Researcher: The target is a DUF1311 domain-containing protein from Legionella: MINMKLKATLIACLSVLTLSSYANSSENKEVILQQCHDLASTVASLVSSQAKKTCAEKLVIASLHIDTAADWIVEDVHSAAKQELDNAIYSLQYAELNSCNRYIQISHSKLEAQRIKSLL

The starting antibody Fv is: VH: EVQLVESGGGLVQPGGSLRLSCAASGFTISAGFMHWVRQAPGKGLEWVASIYVPTGLTSYADSVKGRFTISADTSKNTAYLQMNSLRAEDTAVYYCARAEFDPVSGTQYIGYWGQGTLVTVSS VL: DIQMTQSPSSLSASVGDRVTITCRASQSIDNRLAWYQQKPGKAPKLLIYSASTLQSGVPSRFSGSRSGTDFTLTISSLQPEDFATYYCQQTYDLRRTFGQGTKVEIK

In silico complex, binder last:
Amino acid sequence: MINMKLKATLIACLSVLTLSSYANSSENKEVILQQCHDLASTVASLVSSQAKKTCAEKLVIASLHIDTAADWIVEDVHSAAKQELDNAIYSLQYAELNSCNRYIQISHSKLEAQRIKSLL
Amino acid sequence: EVQLVESGGGLVQPGGSLRLSCAASGFTISAGFMHWVRQAPGKGLEWVASIYVPTGLTSYADSVKGRFTISADTSKNTAYLQMNSLRAEDTAVYYCARAEFDPVSGTQYIGYWGQGTLVTVSS
Amino acid sequence: DIQMTQSPSSLSASVGDRVTITCRASQSIDNRLAWYQQKPGKAPKLLIYSASTLQSGVPSRFSGSRSGTDFTLTISSLQPEDFATYYCQQTYDLRRTFGQGTKVEIK
Repeated sequence: MINMKLKATLIACLSVLTLSSYANSSENKEVILQQCHDLASTVASLVSSQAKKTCAEKLVIASLHIDTAADWIVEDVHSAAKQELDNAIYSLQYAELNSCNRYIQISHSKLEAQRIKSLL
Repeated sequence: EVQLVESGGGLVQPGGSLRLSCAASGFTISAGFMHWVRQAPGKGLEWVASIYVPTGLTSYADSVKGRFTISADTSKNTAYLQMNSLRAEDTAVYYCARAEFDPVSGTQYIGYWGQGTLVTVSS
Repeated sequence: DIQMTQSPSSLSASVGDRVTITCRASQSIDNRLAWYQQKPGKAPKLLIYSASTLQSGVPSRFSGSRSGTDFTLTISSLQPEDFATYYCQQTYDLRRTFGQGTKVEIK
């Protein structure tokens, strides 16, 4: 009796959570999309302060991958979005570790890309 | 010099099929998005399909989903639009387009267009 | 999909006039908007990207601006070669939707 009630309650809770996730995913999708676009713009804003060509190039690459991730989030292709964010994180980590200007903001951008990825 | 040259347009009956080609020169298509945009006679521009060439992932306008397939062949530097189950409302000039990225603003846009190829769907 | 509402659908103006075309997005798209010019029988040509950045080789009489979800293309002094149809396009998401166009005719 208790196990059957608990299983029915868990199934009902999972069903409710699934429906809530779909509704919240639509609202969260718009927020996540805006966060991606904001992050891409923030990373792009760091490019003009770079003295090293390789730093500028890595930041441009990171910004492009973040913007491309937004495109896949729109299409609900989360595996592609995560891969693009991983590519961005790799480029930001290079910049973070290679004496690029504005390294605190670069580090924060990397952490933000990781946070956005975790929401997918 | 960046160029996009469409070919494969023509007259086709409703229910028929056509394959459009977009030959690119002056850049390689292997790193970014390629798009198809169409324009019915006397009408505005309508986005049709996109492909992210590095992964082959695609997106389609609702009006063509299930009937059209965008693809790319990096060895020929060419994008394609396979159009099946054609309808009279698919009559348009079809443009190939290349996405560009602005590193200052962190935004993408269409920087290059082909000259278009006409598809006429008529009985 | 993000709707782009462009106005007016057509206008007539004289050489030397200031021409203003507007485009409204159905949601926030930040500055992710492009403007294109299309002459009859020709492919579209990029004028402006990122709402206000002029493409290389485009005359400085063209400018773009943004106020919230409202975007404006301005031609400060219309020239005979500016007789064309103009389109806005959102570049905020992959679906890349266009406005319906504005035909500019010379009086």

Where do they meet?

Modeller: On a helical surface running from L33 to E84, where L64 and W72 lie among acidic residues such as D67, D71 and E75. Antibody residues carry HC or LC, for heavy or light chain, and are numbered sequentially along each; unprefixed residues are the target's. All structures and changes in binding here are computed, not measured.

Researcher: Is LC R95N+R96G predicted to outperform the starting design?

Modeller: No, it underperforms badly, with no reliable bound pose. In CDR-L3, LC R95 only grazes E75, but LC R96 forms a salt bridge with D71. Removing both positive charges beside acidic residues is probably costly.

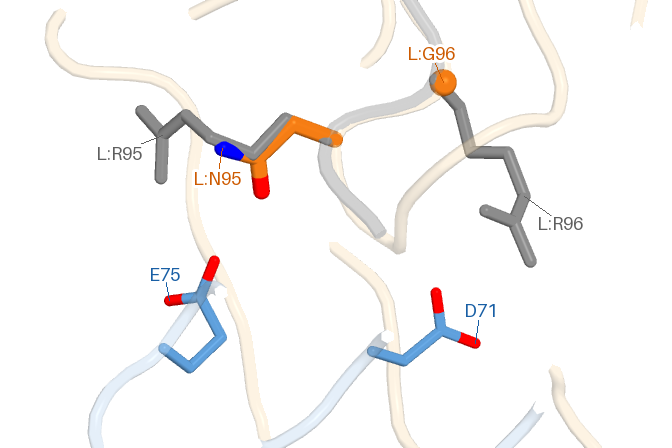
LC R95N+R96G overlaid on the earlier pose near D71 and E75, with old side chains gray, new ones orange and target residues blue. In every panel, a dashed line is a polar contact in that particular model; the text counts only contacts that most of the models share.

Researcher: Predicted gain, loss or no change from HC G106H + LC Y92R?

Modeller: A large loss, and no dependable pose. LC Y92 hydrogen-bonds to Q34 and rests against H37, a fit arginine may not reproduce. Histidine also adds bulk where HC G106 skims the target, so either could be responsible.

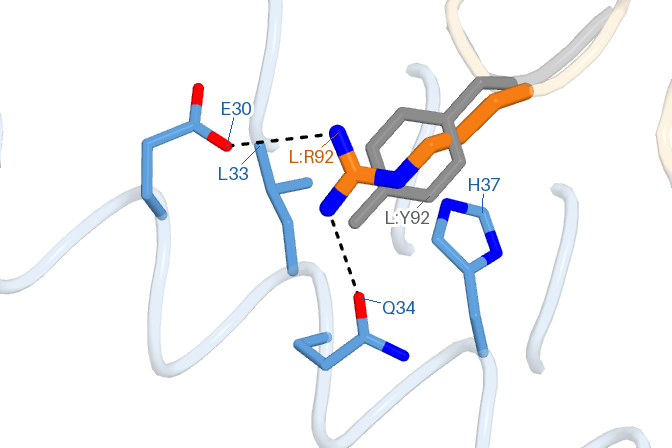
LC Y92R with E30, L33, Q34 and H37.

Researcher: Compare LC Y92L+L94T with the incumbent: which is predicted to bind more tightly?

Modeller: The incumbent, by far; the variant cannot be placed with confidence. Leucine lacks the hydroxyl of LC Y92, and threonine offers less nonpolar surface than LC L94, which lies against D71 and E75. Both changes plausibly loosen CDR-L3's fit.

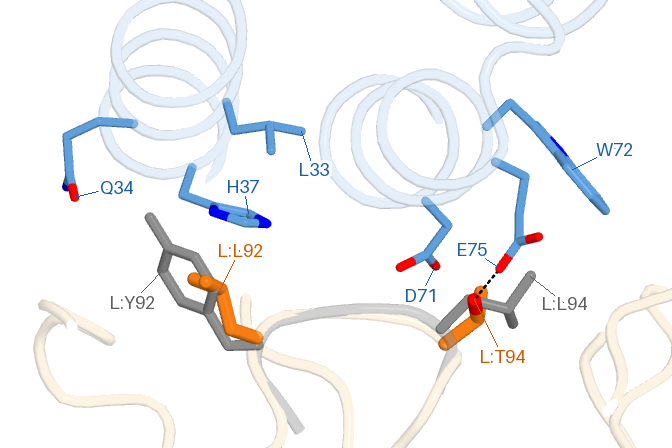
LC Y92L+L94T with L33, Q34, H37, D71, W72 and E75.

Researcher: What does HC S59A+Q108Y do to the complex's modelled strength?

Modeller: Weakens it greatly, leaving the pose uncertain. Alanine cannot make the hydrogen bond from HC S59 to E75. HC Q108, in CDR-H3, bonds to both D67 and T68, which a rigid tyrosine may be unable to do.

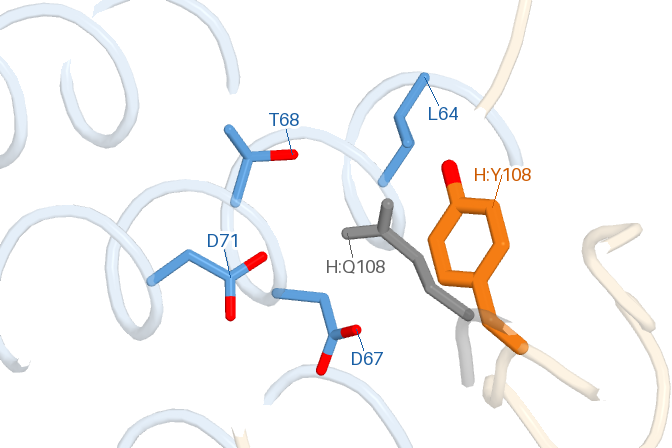
HC Q108Y with L64, D67, T68 and D71.

Researcher: How does HC F33Y + LC L94F affect the computed favourability of binding?

Modeller: It drops sharply, and no convincing pose emerges. HC F33 in CDR-H1 sits against T68, D71 and W72, and LC L94 also meets D71. Both side chains grow, so crowding is possible, though this variant cannot say from which.

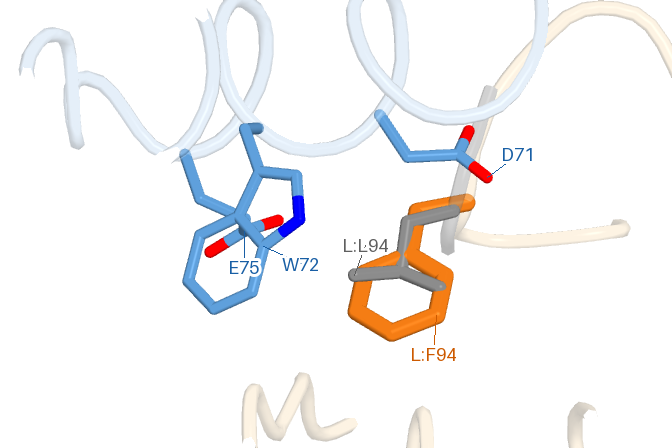
LC L94F with D71, W72 and E75.

Researcher: Is HC S105G + LC D93I expected to outperform the incumbent?

Modeller: Yes, and it becomes the incumbent. HC G105 keeps the backbone hydrogen bond to S41, which needs no side chain. LC I93 meets V74 as the aspartate did, but a hydrocarbon should suit valine better and removes negative charge near an acidic surface. LC L94 also gains contact with W72.

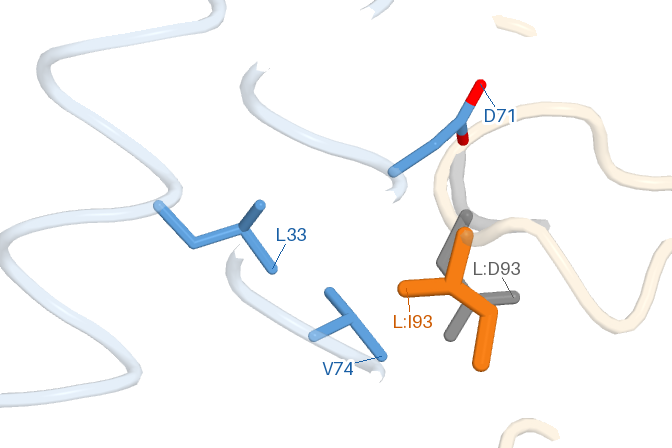
LC D93I with L33, D71 and V74.

Researcher: Gain, loss or no change from HC S59N + LC D30I?

Modeller: A predicted loss. HC N59 still bonds to E75. In CDR-L1, LC I30 removes a like charge near D38 and touches H37, but gives up the hydrogen bond to Q34. The bonds from LC Y92 to Q34 and from the LC L94 backbone to D71 also vanish, perhaps outweighing that relief.

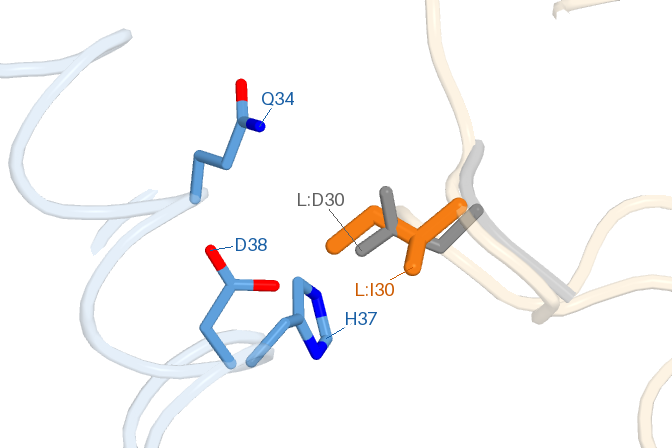
LC D30I with Q34, H37 and D38.

Researcher: Which should bind more tightly, HC S59R+G106Y or the incumbent?

Modeller: The incumbent, in the prediction. HC R59 trades a hydrogen bond for a salt bridge with E75 and reaches W72. However, HC Y106 hardly engages the target, and LC R32 loses its hydrogen bond to H37. The added bulk may shift the fit.

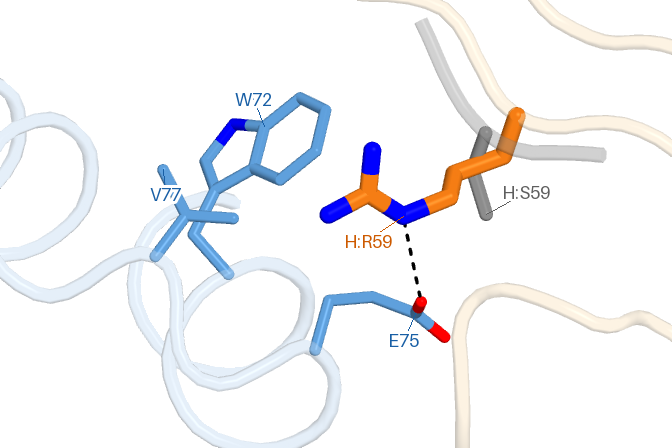
HC S59R with W72, E75 and V77.

Researcher: What does HC G105S + LC R95P do to the predicted strength?

Modeller: Nothing notable, so the incumbent stays. The restored serine only brushes S41, and proline drops the salt bridge LC R95 makes with E75 in the incumbent. LC I93 picks up L33 while some other packing is lost. LC R95 thus seems dispensable, pointing to LC R96G as the likelier cause of the earlier loss.

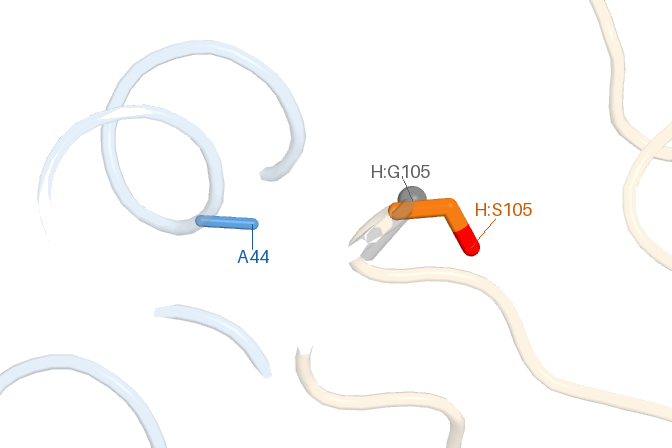
HC G105S with A44.

Researcher: How is computed favourability affected by HC P103L + LC Y92H?

Modeller: It falls steeply, with no trustworthy pose. HC P103 rests on V60 and may stiffen CDR-H3. Histidine is shorter than LC Y92 and may not span L33, Q34 and H37. Every replacement of that tyrosine has fared badly, though always alongside another substitution.

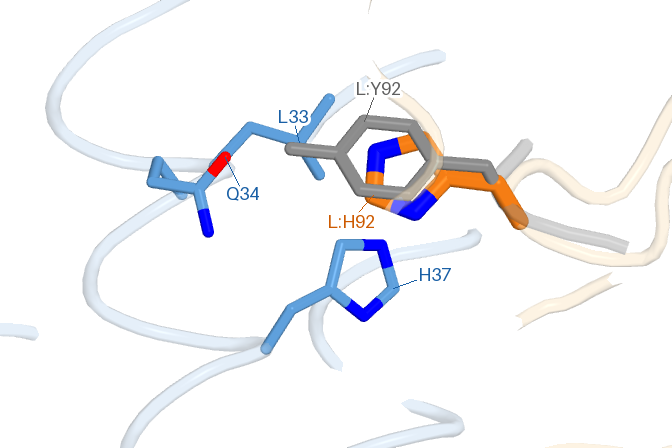
LC Y92H overlaid on the earlier pose, with L33, Q34 and H37.

Researcher: Is HC T107S + LC N31S predicted to outperform the incumbent?

Modeller: Yes, and both are carried forward. HC S107 grazes D67 just as threonine did, and LC position 31 makes no lasting contact either way. The contacts do not explain this improvement.

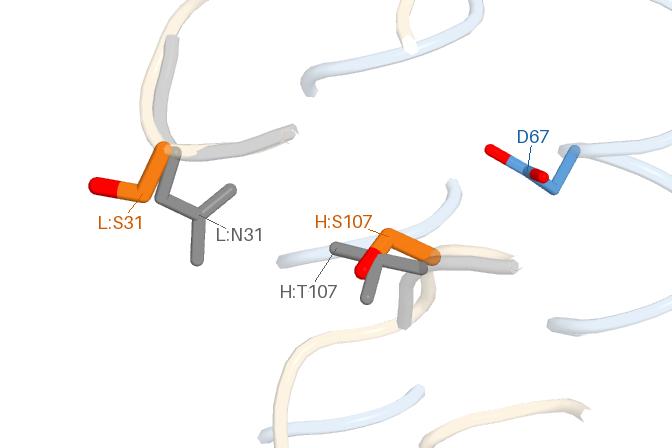
HC T107S + LC N31S with D67.

Researcher: Predicted gain, loss or no change from HC F33Y+Y52W?

Modeller: A gain, giving a new incumbent. HC Y33 keeps its packing on T68 and D71 and adds hydrogen bonds to D71 and W72. In CDR-H2, the broader HC W52 retains tyrosine's contacts, including the bond to E84, and extends to L64, while HC L57 reaches A80. Either substitution could contribute. With HC F33Y accommodated here, LC L94F looks the likelier problem in their earlier pairing.

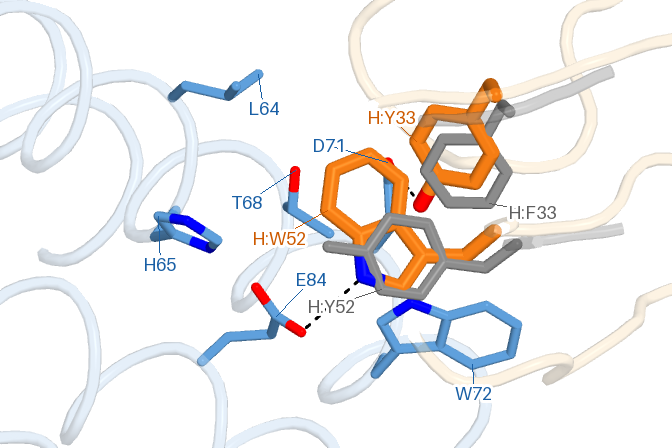
HC F33Y+Y52W with L64, H65, T68, D71, W72 and E84.

Researcher: Compare HC F101Y + LC L94K with the incumbent: which is modelled as tighter?

Modeller: The incumbent, by a wide margin. HC Y101 adds a hydrogen bond to S63, and LC K94 a salt bridge with E75. But LC position 94, HC Y33 and HC W52 all lose interactions with W72, and HC S59 loses its bond to E75. The new polar contacts apparently cannot repay that disruption.

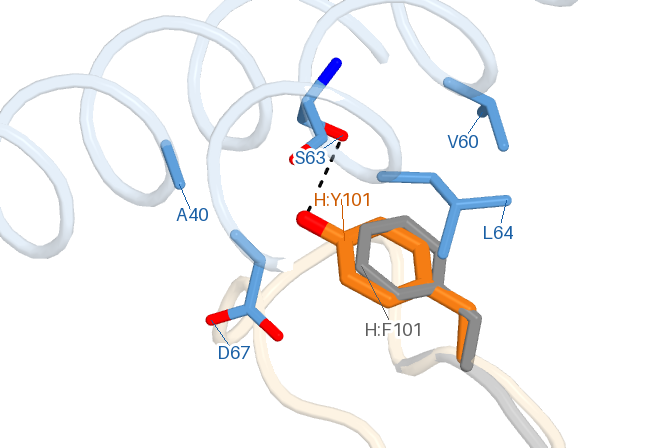
HC F101Y with A40, V60, S63, L64 and D67.

Researcher: What does HC W52T + LC I93F do to the expected strength?

Modeller: Weakens it greatly. HC T52 still bonds to E84, joined by HC T55, but tryptophan's packing on L64, T68, W72 and E84 is gone. So are the bonds from HC Y33 to W72 and HC S59 to E75. LC F93 still meets V74, so the missing HC ring is the likelier cause.

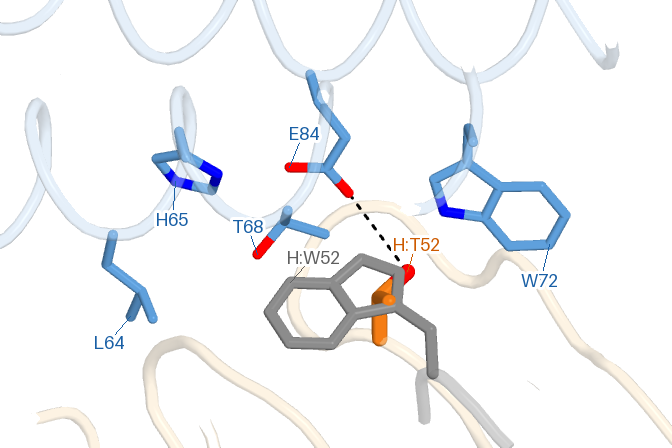
HC W52T with L64, H65, T68, W72 and E84.

Researcher: Which design comes out best overall?

Modeller: The one carrying HC F33Y+Y52W+S105G+T107S and LC N31S+D93I, predicted to bind far better than the start, with a confident interface: VH: EVQLVESGGGLVQPGGSLRLSCAASGFTISAGYMHWVRQAPGKGLEWVASIWVPTGLTSYADSVKGRFTISADTSKNTAYLQMNSLRAEDTAVYYCARAEFDPVGGSQYIGYWGQGTLVTVSS VL: DIQMTQSPSSLSASVGDRVTITCRASQSIDSRLAWYQQKPGKAPKLLIYSASTLQSGVPSRFSGSRSGTDFTLTISSLQPEDFATYYCQQTYILRRTFGQGTKVEIK

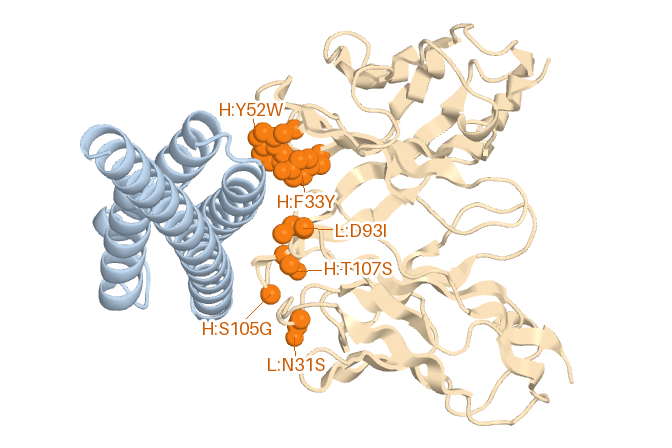
The final complex, with the target pale blue, the antibody pale orange and side chains differing from the start as orange spheres.

Researcher: What does this target want from a binder?

Modeller: The predictions favour large aromatics that also hydrogen-bond around T68 and W72: HC Y33 reaching D71, and HC W52 spanning L64 to E84. Nonpolar HC F101 and HC P103 cover V60, LC I93 suits V74, and LC L94 fits beside W72. LC Y92 and LC D30 hold Q34. The acidic residues are met by LC R96 at D71, LC R32 and HC Q108 at D67, and a small HC S59 at E75.

Since substitutions came in pairs, individual preferences remain inferences. The predictions argue against replacing LC Y92, LC L94 or LC R96, shrinking HC position 52, enlarging HC G106, or adding salt bridges at the expense of existing packing and hydrogen bonds.